# Side-chain recognition between a minibinder and an ASCH domain

The target is an ASCH domain-containing protein, or possibly one domain of it. Its site spans helices, strands and loops, mixing charged, polar and nonpolar groups.

Target sequence: MGEIDPEALLPNEHVRNAVREGEVTQLSRGATTRYAETGDTFELDGEAFEIVAVEERTLGELTDADARREGSADLEAYRERMVAVHPGDFEWDEESAIVSYRFERR

The starting binder, a helical protein of 89 residues: SPEKMLKLLAENAMTIGVNAMQSYFDLSLEQGKSKEEALKKLKEDAEYYYREFEEFKAKNPVPEKLKEDFEQFKRAVEKLIERLRRRKQ

Modelled complex:
């Protein structure tokens, strides 16, 4: 249990703002690197947040609810965003291992 | 269409691009690509967006806020690349 660097998990100011405003409460990352454990904390402009869940899953297990917690209207919108930002062939491999980090203001 | 392209550039610059690039890097490693391959792809994607924005800007009016957001995007990508390069020395 410890304090983490928010820029490692939340790499740009716009996503950090969405977290501060409560619009984004979850982020999923590929499983190779573990960014946080349950109970870890981070600060955004002096406001404290806590990692309240860390869930190991696959891309195929993501749901509309996950997409909404990550700032998309639904899973289709989430997938479209991922495809739209990658030039060339993006492959949505449903068996890819991911970790979902859910967080809340303390 | 120019409207769709402007929306795509704004989304990459403001909300999606850097976060999605980090996600893609992590997924590439999970799928067996080397760190070097994943970084190369990330740099190529960044260069693609830089080129697309410059070409669009040369042919179309672009809101000043979007220009500022794109400069922030460039800086955030450079910071991300350096952070990722330093992982797993």
């Amino acid at each position: 249990m410890g304090e983490i660097d928010p820029e490692a998990l939340l790499p740009n100011e716009h996503v950090r703002n969405a977290v501060r405003e409560g619009e984004v409460t979850q982020l999923s990352r590929g499983a190779t690197t573990r960014y946080a454990e349950t109970g870890d904390t981070f600060e955004l402009d002096g406001e404290a947040f806590e990692i309240v869940a860390v869930e190991e899953r696959t891309l195929g297990e993501l749901t509309d609810a996950d997409a909404r917690r990550e700032g998309s209207a639904d899973l289709e919108a989430y997938r479209e965003r991922m495809v739209a930002v990658h030039p060339g062939d993006f492959e949505w491999d449903e068996e890819s291992a991911i970790v979902s980090y859910r967080f809340e203001r303390r | 269409s120019p409207e769709k392209m402007l929306k795509l550039l704004a989304e990459n610059a403001m909300t999606i691009g850097v976060n999605a690039m980090q996600s893609y890097f992590d997924l590439s490693l999970e799928q067996g690509k080397s760190k070097e391959e994943a970084l190369k792809k990330l740099k190529e994607d960044a260069e693609y967006y830089y080129r697309e924005f410059e070409e669009f800007k040369a042919k179309n009016p672009v809101p000043e806020k979007l220009k500022e957001d794109f400069e922030q995007f460039k800086r955030a990508v450079e910071k991300l690349i350096e952070r990722l390069r330093r992982r797993k020395q």

All structures and outcomes here are computed, and none has been confirmed by experiment. Each round alters the parent, the best design so far, and is judged against it. Changed residues always belong to the binder.

## 1. Position 29

Valine in place of Leu29, in helix 1, is predicted to be neutral, and the parent stays. Neither design can be placed reliably on the target, so there are no contacts to compare.

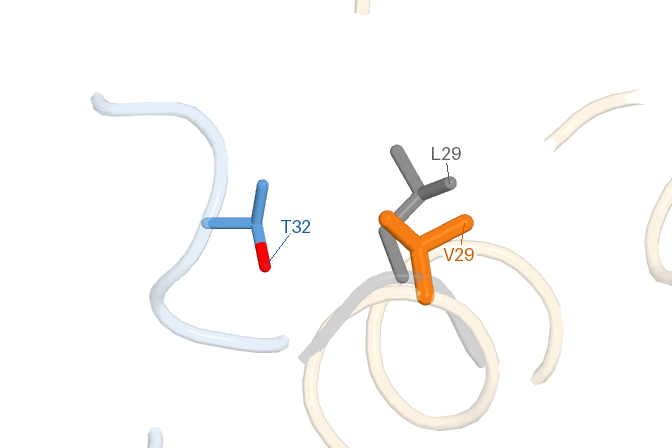
Valine (orange) in place of Leu29 (gray), with target Thr32 (blue). Dashes in these pictures mark polar contacts in a single prediction; a bond that most other predictions lack is treated as absent in the text.

## 2. Position 19

Leucine in place of Asn19, in helix 1, is predicted to be deleterious and is dropped. A hydrogen-bonding amide gives way to hydrocarbon, but with both binding modes uncertain, the cause remains open.

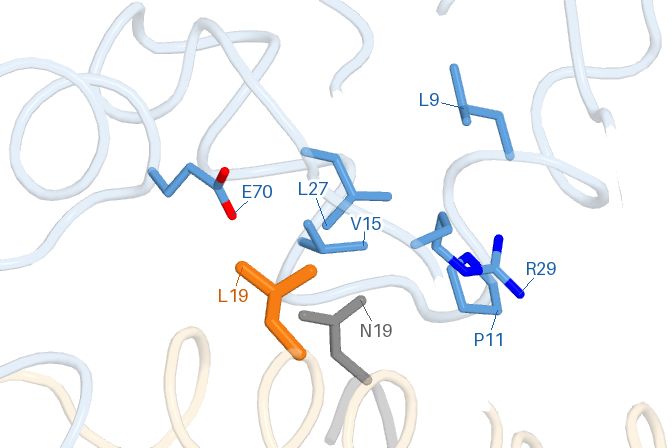
Leucine in place of Asn19, with target Pro11, Val15 and Arg29.

## 3. Position 19

With tryptophan in place of Asn19, the predicted effect is again deleterious, so asparagine stays. The large indole yields no dependable pose from which to read a reason.

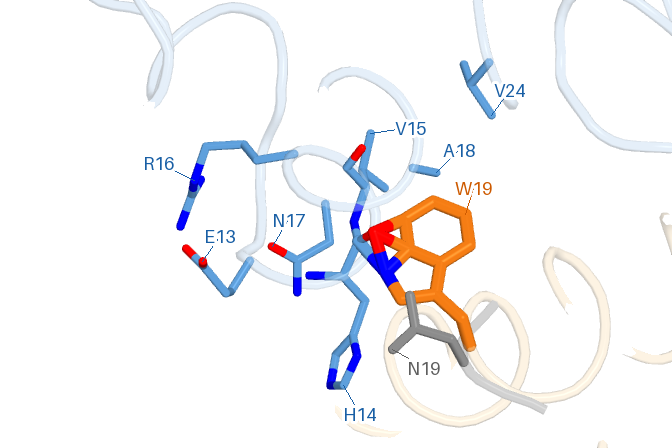
Tryptophan in place of Asn19, with target Glu13, His14 and Val15, the parent overlaid on the new pose.

## 4. Position 24

Glycine in place of Tyr24, in helix 1, is predicted to be beneficial and is carried forward. A well-defined complex now appears, with Gly24 just grazing target Met82 and His86. Glycine usually costs helix stability, so the gain suggests that the tyrosine ring obstructs a close approach.

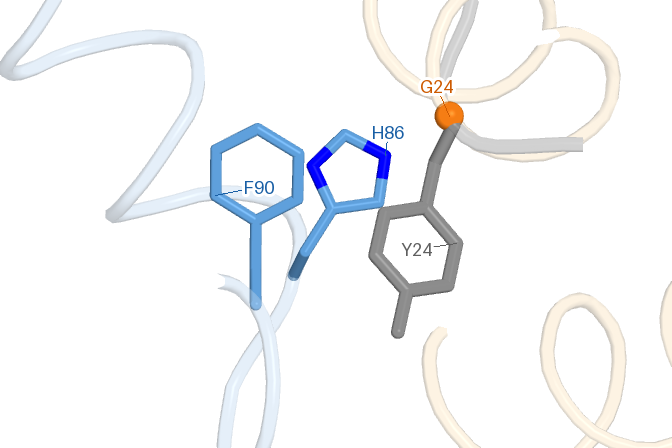
Glycine in place of Tyr24, with target His86 and Phe90.

## 5. Positions 23 and 71

Aspartate in place of Ser23 (helix 1) and arginine in place of Glu71 (helix 3) are together predicted to be strongly deleterious. Neither is kept.

Ser23 hydrogen-bonds to target Arg29 and the Ser28 backbone and rests against Met82, whereas Glu71 has no consistent partner. The variant loses its defined pose. A carboxylate may fit poorly in the hydroxyl's niche, although the changes are not tested separately.

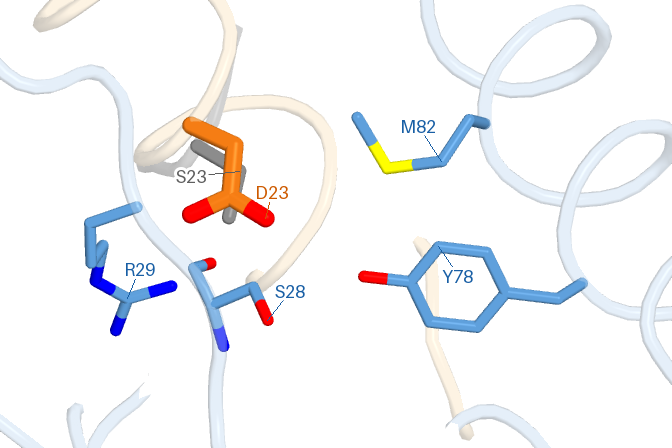
Aspartate in place of Ser23, overlaid on the parent's pose, with target Ser28, Arg29 and Met82.

## 6. Positions 15 and 76

Leucine in place of Thr15 (helix 1), with aspartate in place of Ala76 (helix 3), is predicted to be strongly beneficial. Both enter the parent.

Position 15 still lies against target His14, though its backbone hydrogen bond to target Asn12 is absent here. Position 76 touches that asparagine before and after. Leucine's greater helix propensity may help, but neither change can be credited alone.

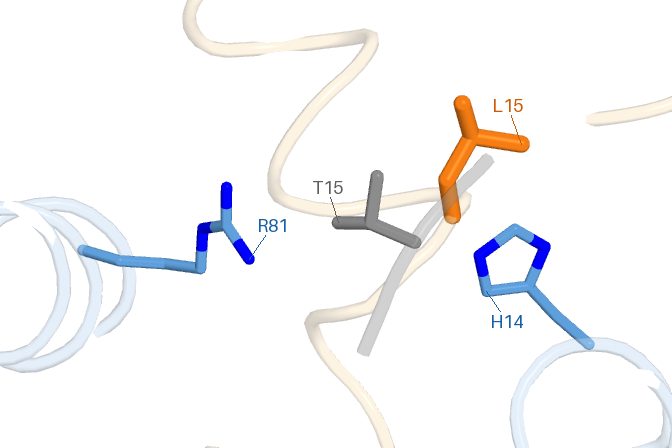
Leucine in place of Thr15, with target His14 and Arg81.

## 7. Position 27

Tyrosine in place of Leu27, in helix 1, is predicted to be severely deleterious and is discarded. Leucine nestles against target Leu59 and Phe90, while the variant has no reliable placement. This hydrophobic patch probably cannot accommodate a longer, rigid, hydroxyl-tipped side chain.

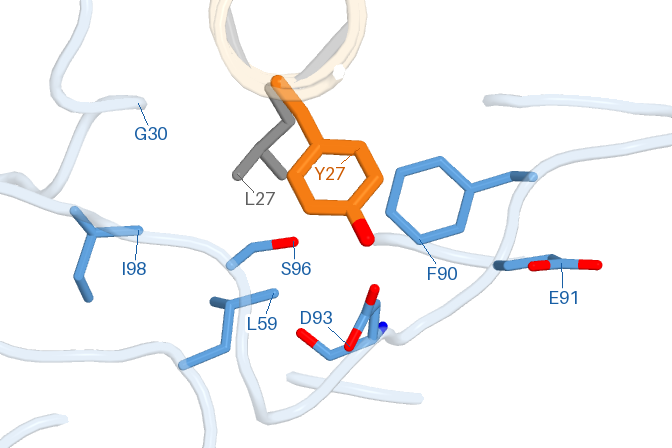
Tyrosine in place of Leu27, overlaid on the parent's pose, with target Leu59, Phe90 and Ile98.

## 8. Position 49

For tryptophan in place of Tyr49, in helix 2, the predicted effect is highly beneficial, giving a new parent. Tyrosine hydrogen-bonds to the target's Ala84 backbone and contacts Val85 and Pro87. Tryptophan concentrates on target Val85, both packing against it and bonding to its backbone. The indole plausibly aligns a donor and a broad nonpolar face better with this spot.

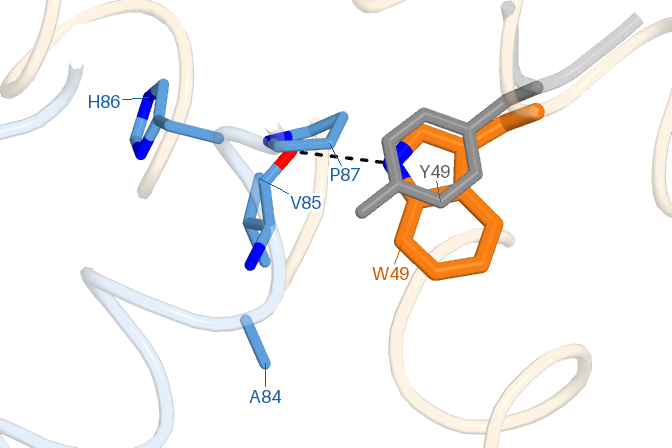
Tryptophan in place of Tyr49, with target Ala84, Val85 and Pro87.

## 9. Positions 16 and 30

Threonine in place of Ile16 and serine in place of Glu30, both in helix 1, are jointly predicted to be neutral, leaving the parent unchanged.

Isoleucine leans on target Arg81, whereas threonine only brushes it and His14. Glutamate hydrogen-bonds to the side chain and backbone of target Thr32 and contacts Ala97. Serine meets target Gly30, bonds to the Ala97 backbone, and holds Thr32 through its own backbone. The changes may be individually mild or may cancel.

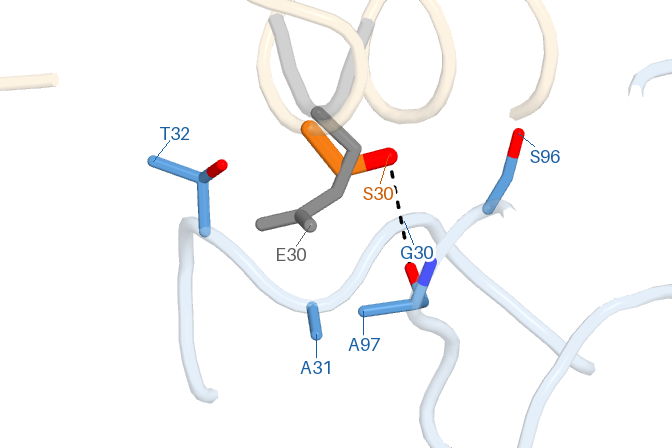
Serine in place of Glu30, with target Gly30, Thr32 and Ala97.

## 10. Position 16

Histidine in place of Ile16 is predicted to be beneficial and is retained. It preserves the packing against target Arg81 and adds a hydrogen bond, suggesting that a polar ring suits this partner. Binder Asn12 also gains a bond to target Arg81, and the binder's Asn19 backbone to target Arg29, while binder Asp76 leaves target Asn12.

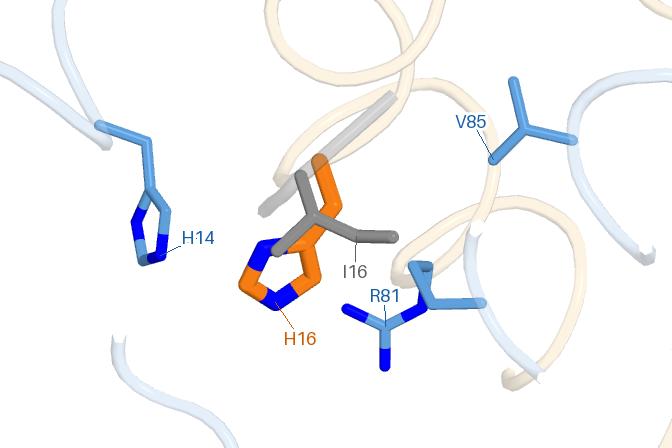
Histidine in place of Ile16, with target His14, Arg81 and Val85.

## 11. Position 16

Aspartate in place of His16 is predicted to be strongly deleterious, so histidine remains. Aspartate contacts target Arg81 and forms a salt bridge with it, but binder Asn12 loses its bond to that arginine and binder Met21 parts from target Val85. Charge pairing apparently cannot replace the arrangement that histidine supports.

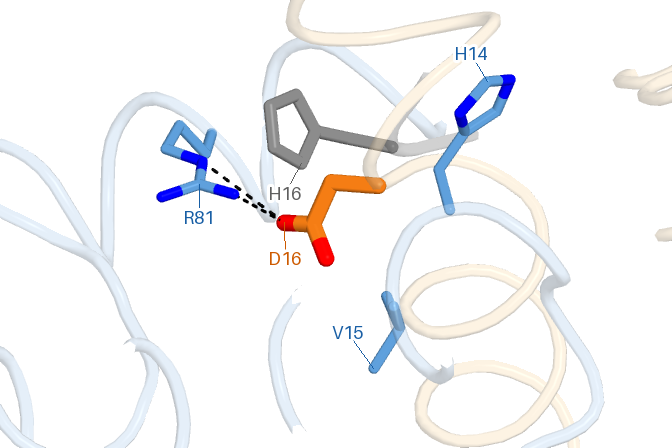
Aspartate in place of His16, with target His14 and Arg81.

## 12. Position 19

With aspartate in place of Asn19, a sharply deleterious effect is predicted, and the parent stands. Asparagine touches target Pro11 and bonds to Arg29 through side chain and backbone. Aspartate offers only a salt bridge to that arginine, which also loses its bond to binder Gln22. Since leucine and tryptophan also fare worse, the position seems to prefer a small neutral amide.

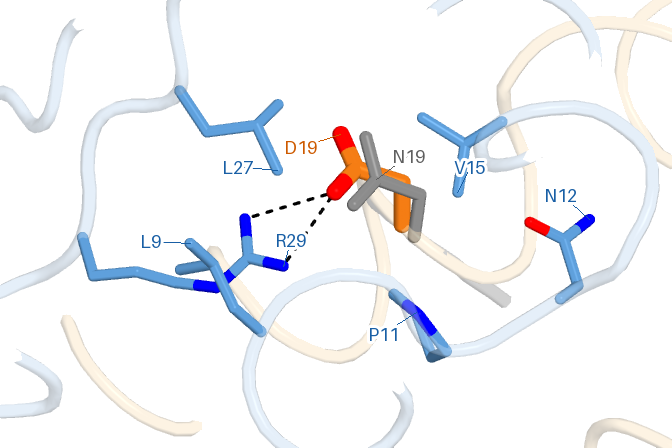
Aspartate in place of Asn19, with target Pro11 and Arg29.

## 13. Position 83

Isoleucine in place of Arg83, in helix 3, is predicted to be highly deleterious and is set aside. Arginine forms a salt bridge with target Glu7 and hydrogen-bonds to its backbone. Isoleucine merely rests against it, so the missing polar anchor probably explains the decline.

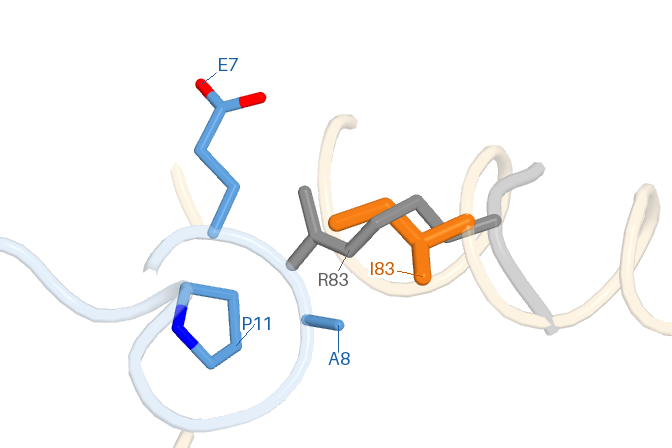
Isoleucine in place of Arg83, with target Glu7, Ala8 and Pro11.

## 14. Position 30

Proline in place of Glu30 has a strongly deleterious predicted effect and is not adopted. Hydrogen bonding to target Thr32 gives way to glancing contact with Ala31, Thr32 and Ala97. Proline lacks both a polar side chain and a backbone NH, and may also distort the helix.

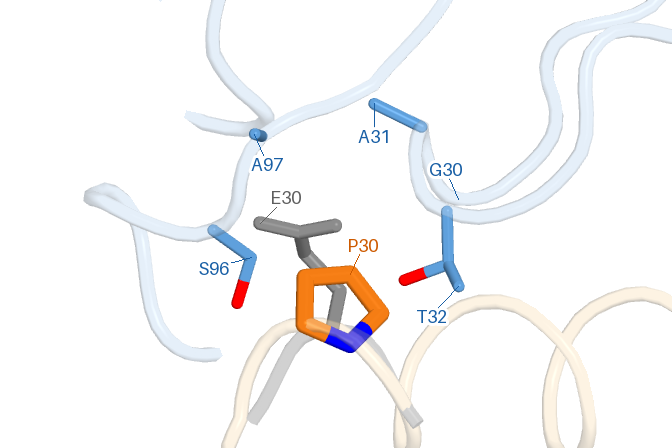
Proline in place of Glu30, with target Ala31, Thr32 and Ala97.

## 15. Position 24

Lysine in place of Gly24 is predicted to be severely deleterious, and glycine stays. Lysine presses on target Met82 and Phe90, which glycine scarcely reaches. Salt bridges appear elsewhere, but binder Asn19 loses its contact with target Pro11 and its backbone bond to Arg29. As with tyrosine, bulk here probably keeps the helix from seating.

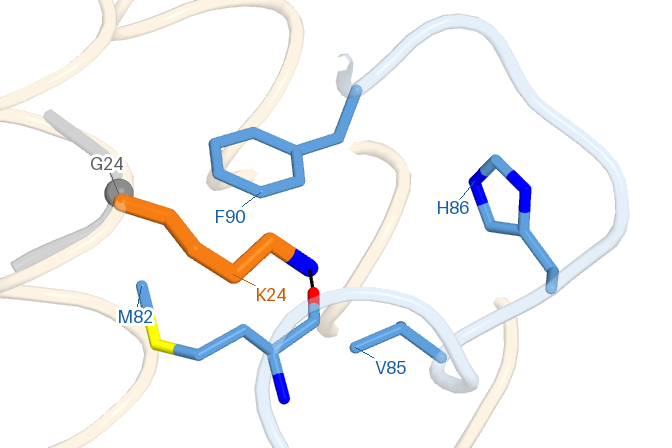
Lysine in place of Gly24, with target Met82, His86 and Phe90.

## 16. Position 11

Threonine in place of Glu11, in helix 1, is predicted to be strongly deleterious and is dropped. Glutamate only skims target Arg81 and threonine has no lasting contact, which hardly explains so large an effect. The cause may be indirect, as hydrogen bonds from other binder residues to target Arg81 and Arg29 disappear.

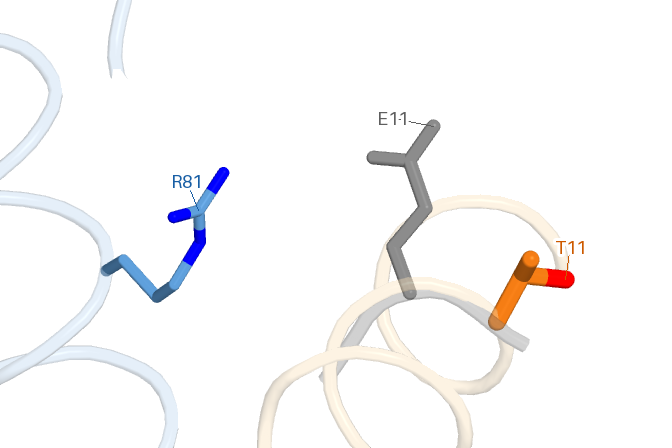
Threonine in place of Glu11, with target Arg81.

## 17. Position 30

For asparagine in place of Glu30, the predicted effect is deleterious, so glutamate remains. Asparagine maintains the bonds to target Thr32 and engages Gly30 and the Ala97 backbone. However, binder Asn19 loses contacts with target Pro11 and Arg29, and binder Gln31 with target Glu91. The shorter side chain may reach its partners by shifting the helix.

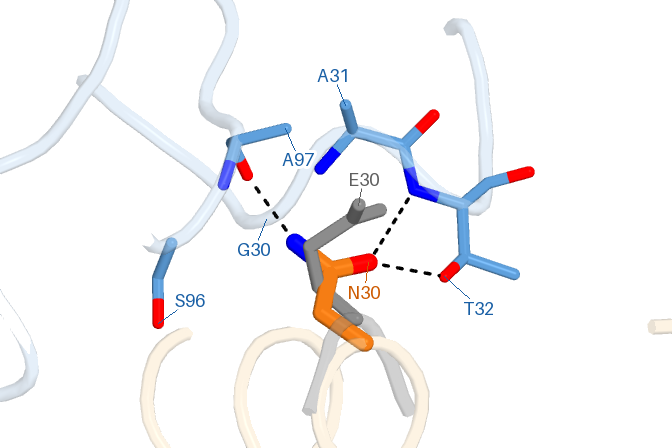
Asparagine in place of Glu30, with target Gly30, Thr32 and Ala97.

## 18. Position 45

Threonine in place of Asp45, in helix 2, is predicted to be deleterious and is not kept. Aspartate sits against target His86 and Pro87, while threonine only grazes Val85 and His86. Binder Lys41 also loses its bond to the target's Pro87 backbone, suggesting a poorer fit along this loop despite a new salt bridge to target Asp89.

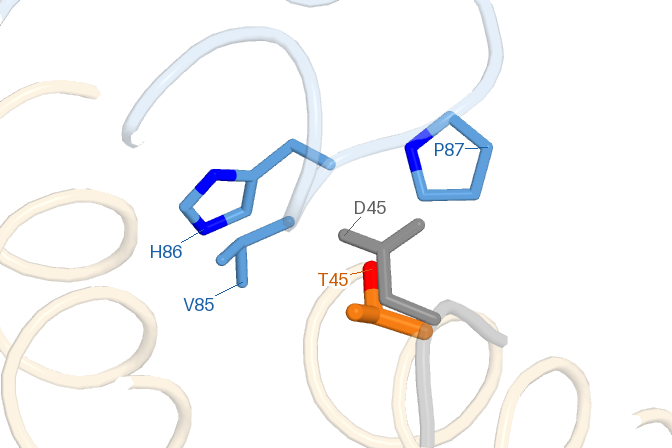
Threonine in place of Asp45, with target Val85, His86 and Pro87.

## What the target asks of a binder

The best design is that of round 10, combining Leu15, His16, Gly24, Trp49 and Asp76. It ranks far above the start and has a confidently predicted interface.

Its sequence: SPEKMLKLLAENAMLHGVNAMQSGFDLSLEQGKSKEEALKKLKEDAEYWYREFEEFKAKNPVPEKLKEDFEQFKRDVEKLIERLRRRKQ

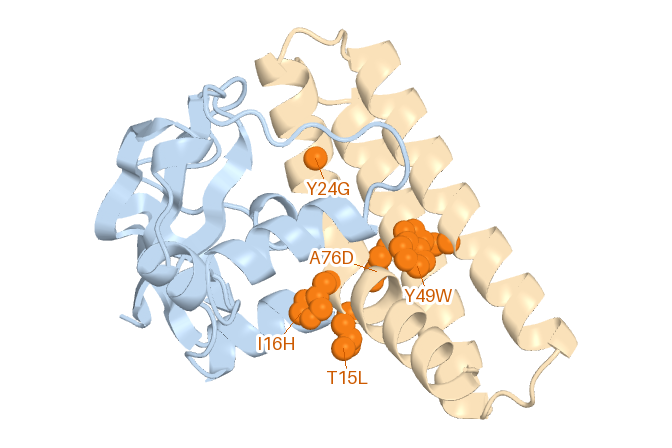
The final complex, with the target pale blue, the binder pale orange and side chains that differ from the start as orange spheres.

The predictions favor an interface carried by helix 1, with glycine at 24 for clearance and leucine at 27 against target Leu59. Near the target's arginines they prefer neutral polar side chains: binder His16 for target Arg81, and binder Asn19, accompanied by Gln22 and Ser23, for target Arg29. Glutamate at 30 suits target Thr32, though serine may be tolerated.

On the other helices, they favor tryptophan at 49 against target Val85, aspartate at 45 beside target His86 and Pro87, and arginine at 83 opposite target Glu7. Binder Leu15 and Asp76 are supported only as a pair, and Glu11 is worth keeping despite its slight contact.

The same predictions argue against bulk at 24, tyrosine at 27, proline or asparagine at 30, hydrophobic replacements at 19 or 83, and aspartate at 16 or 19, even where it forms a salt bridge.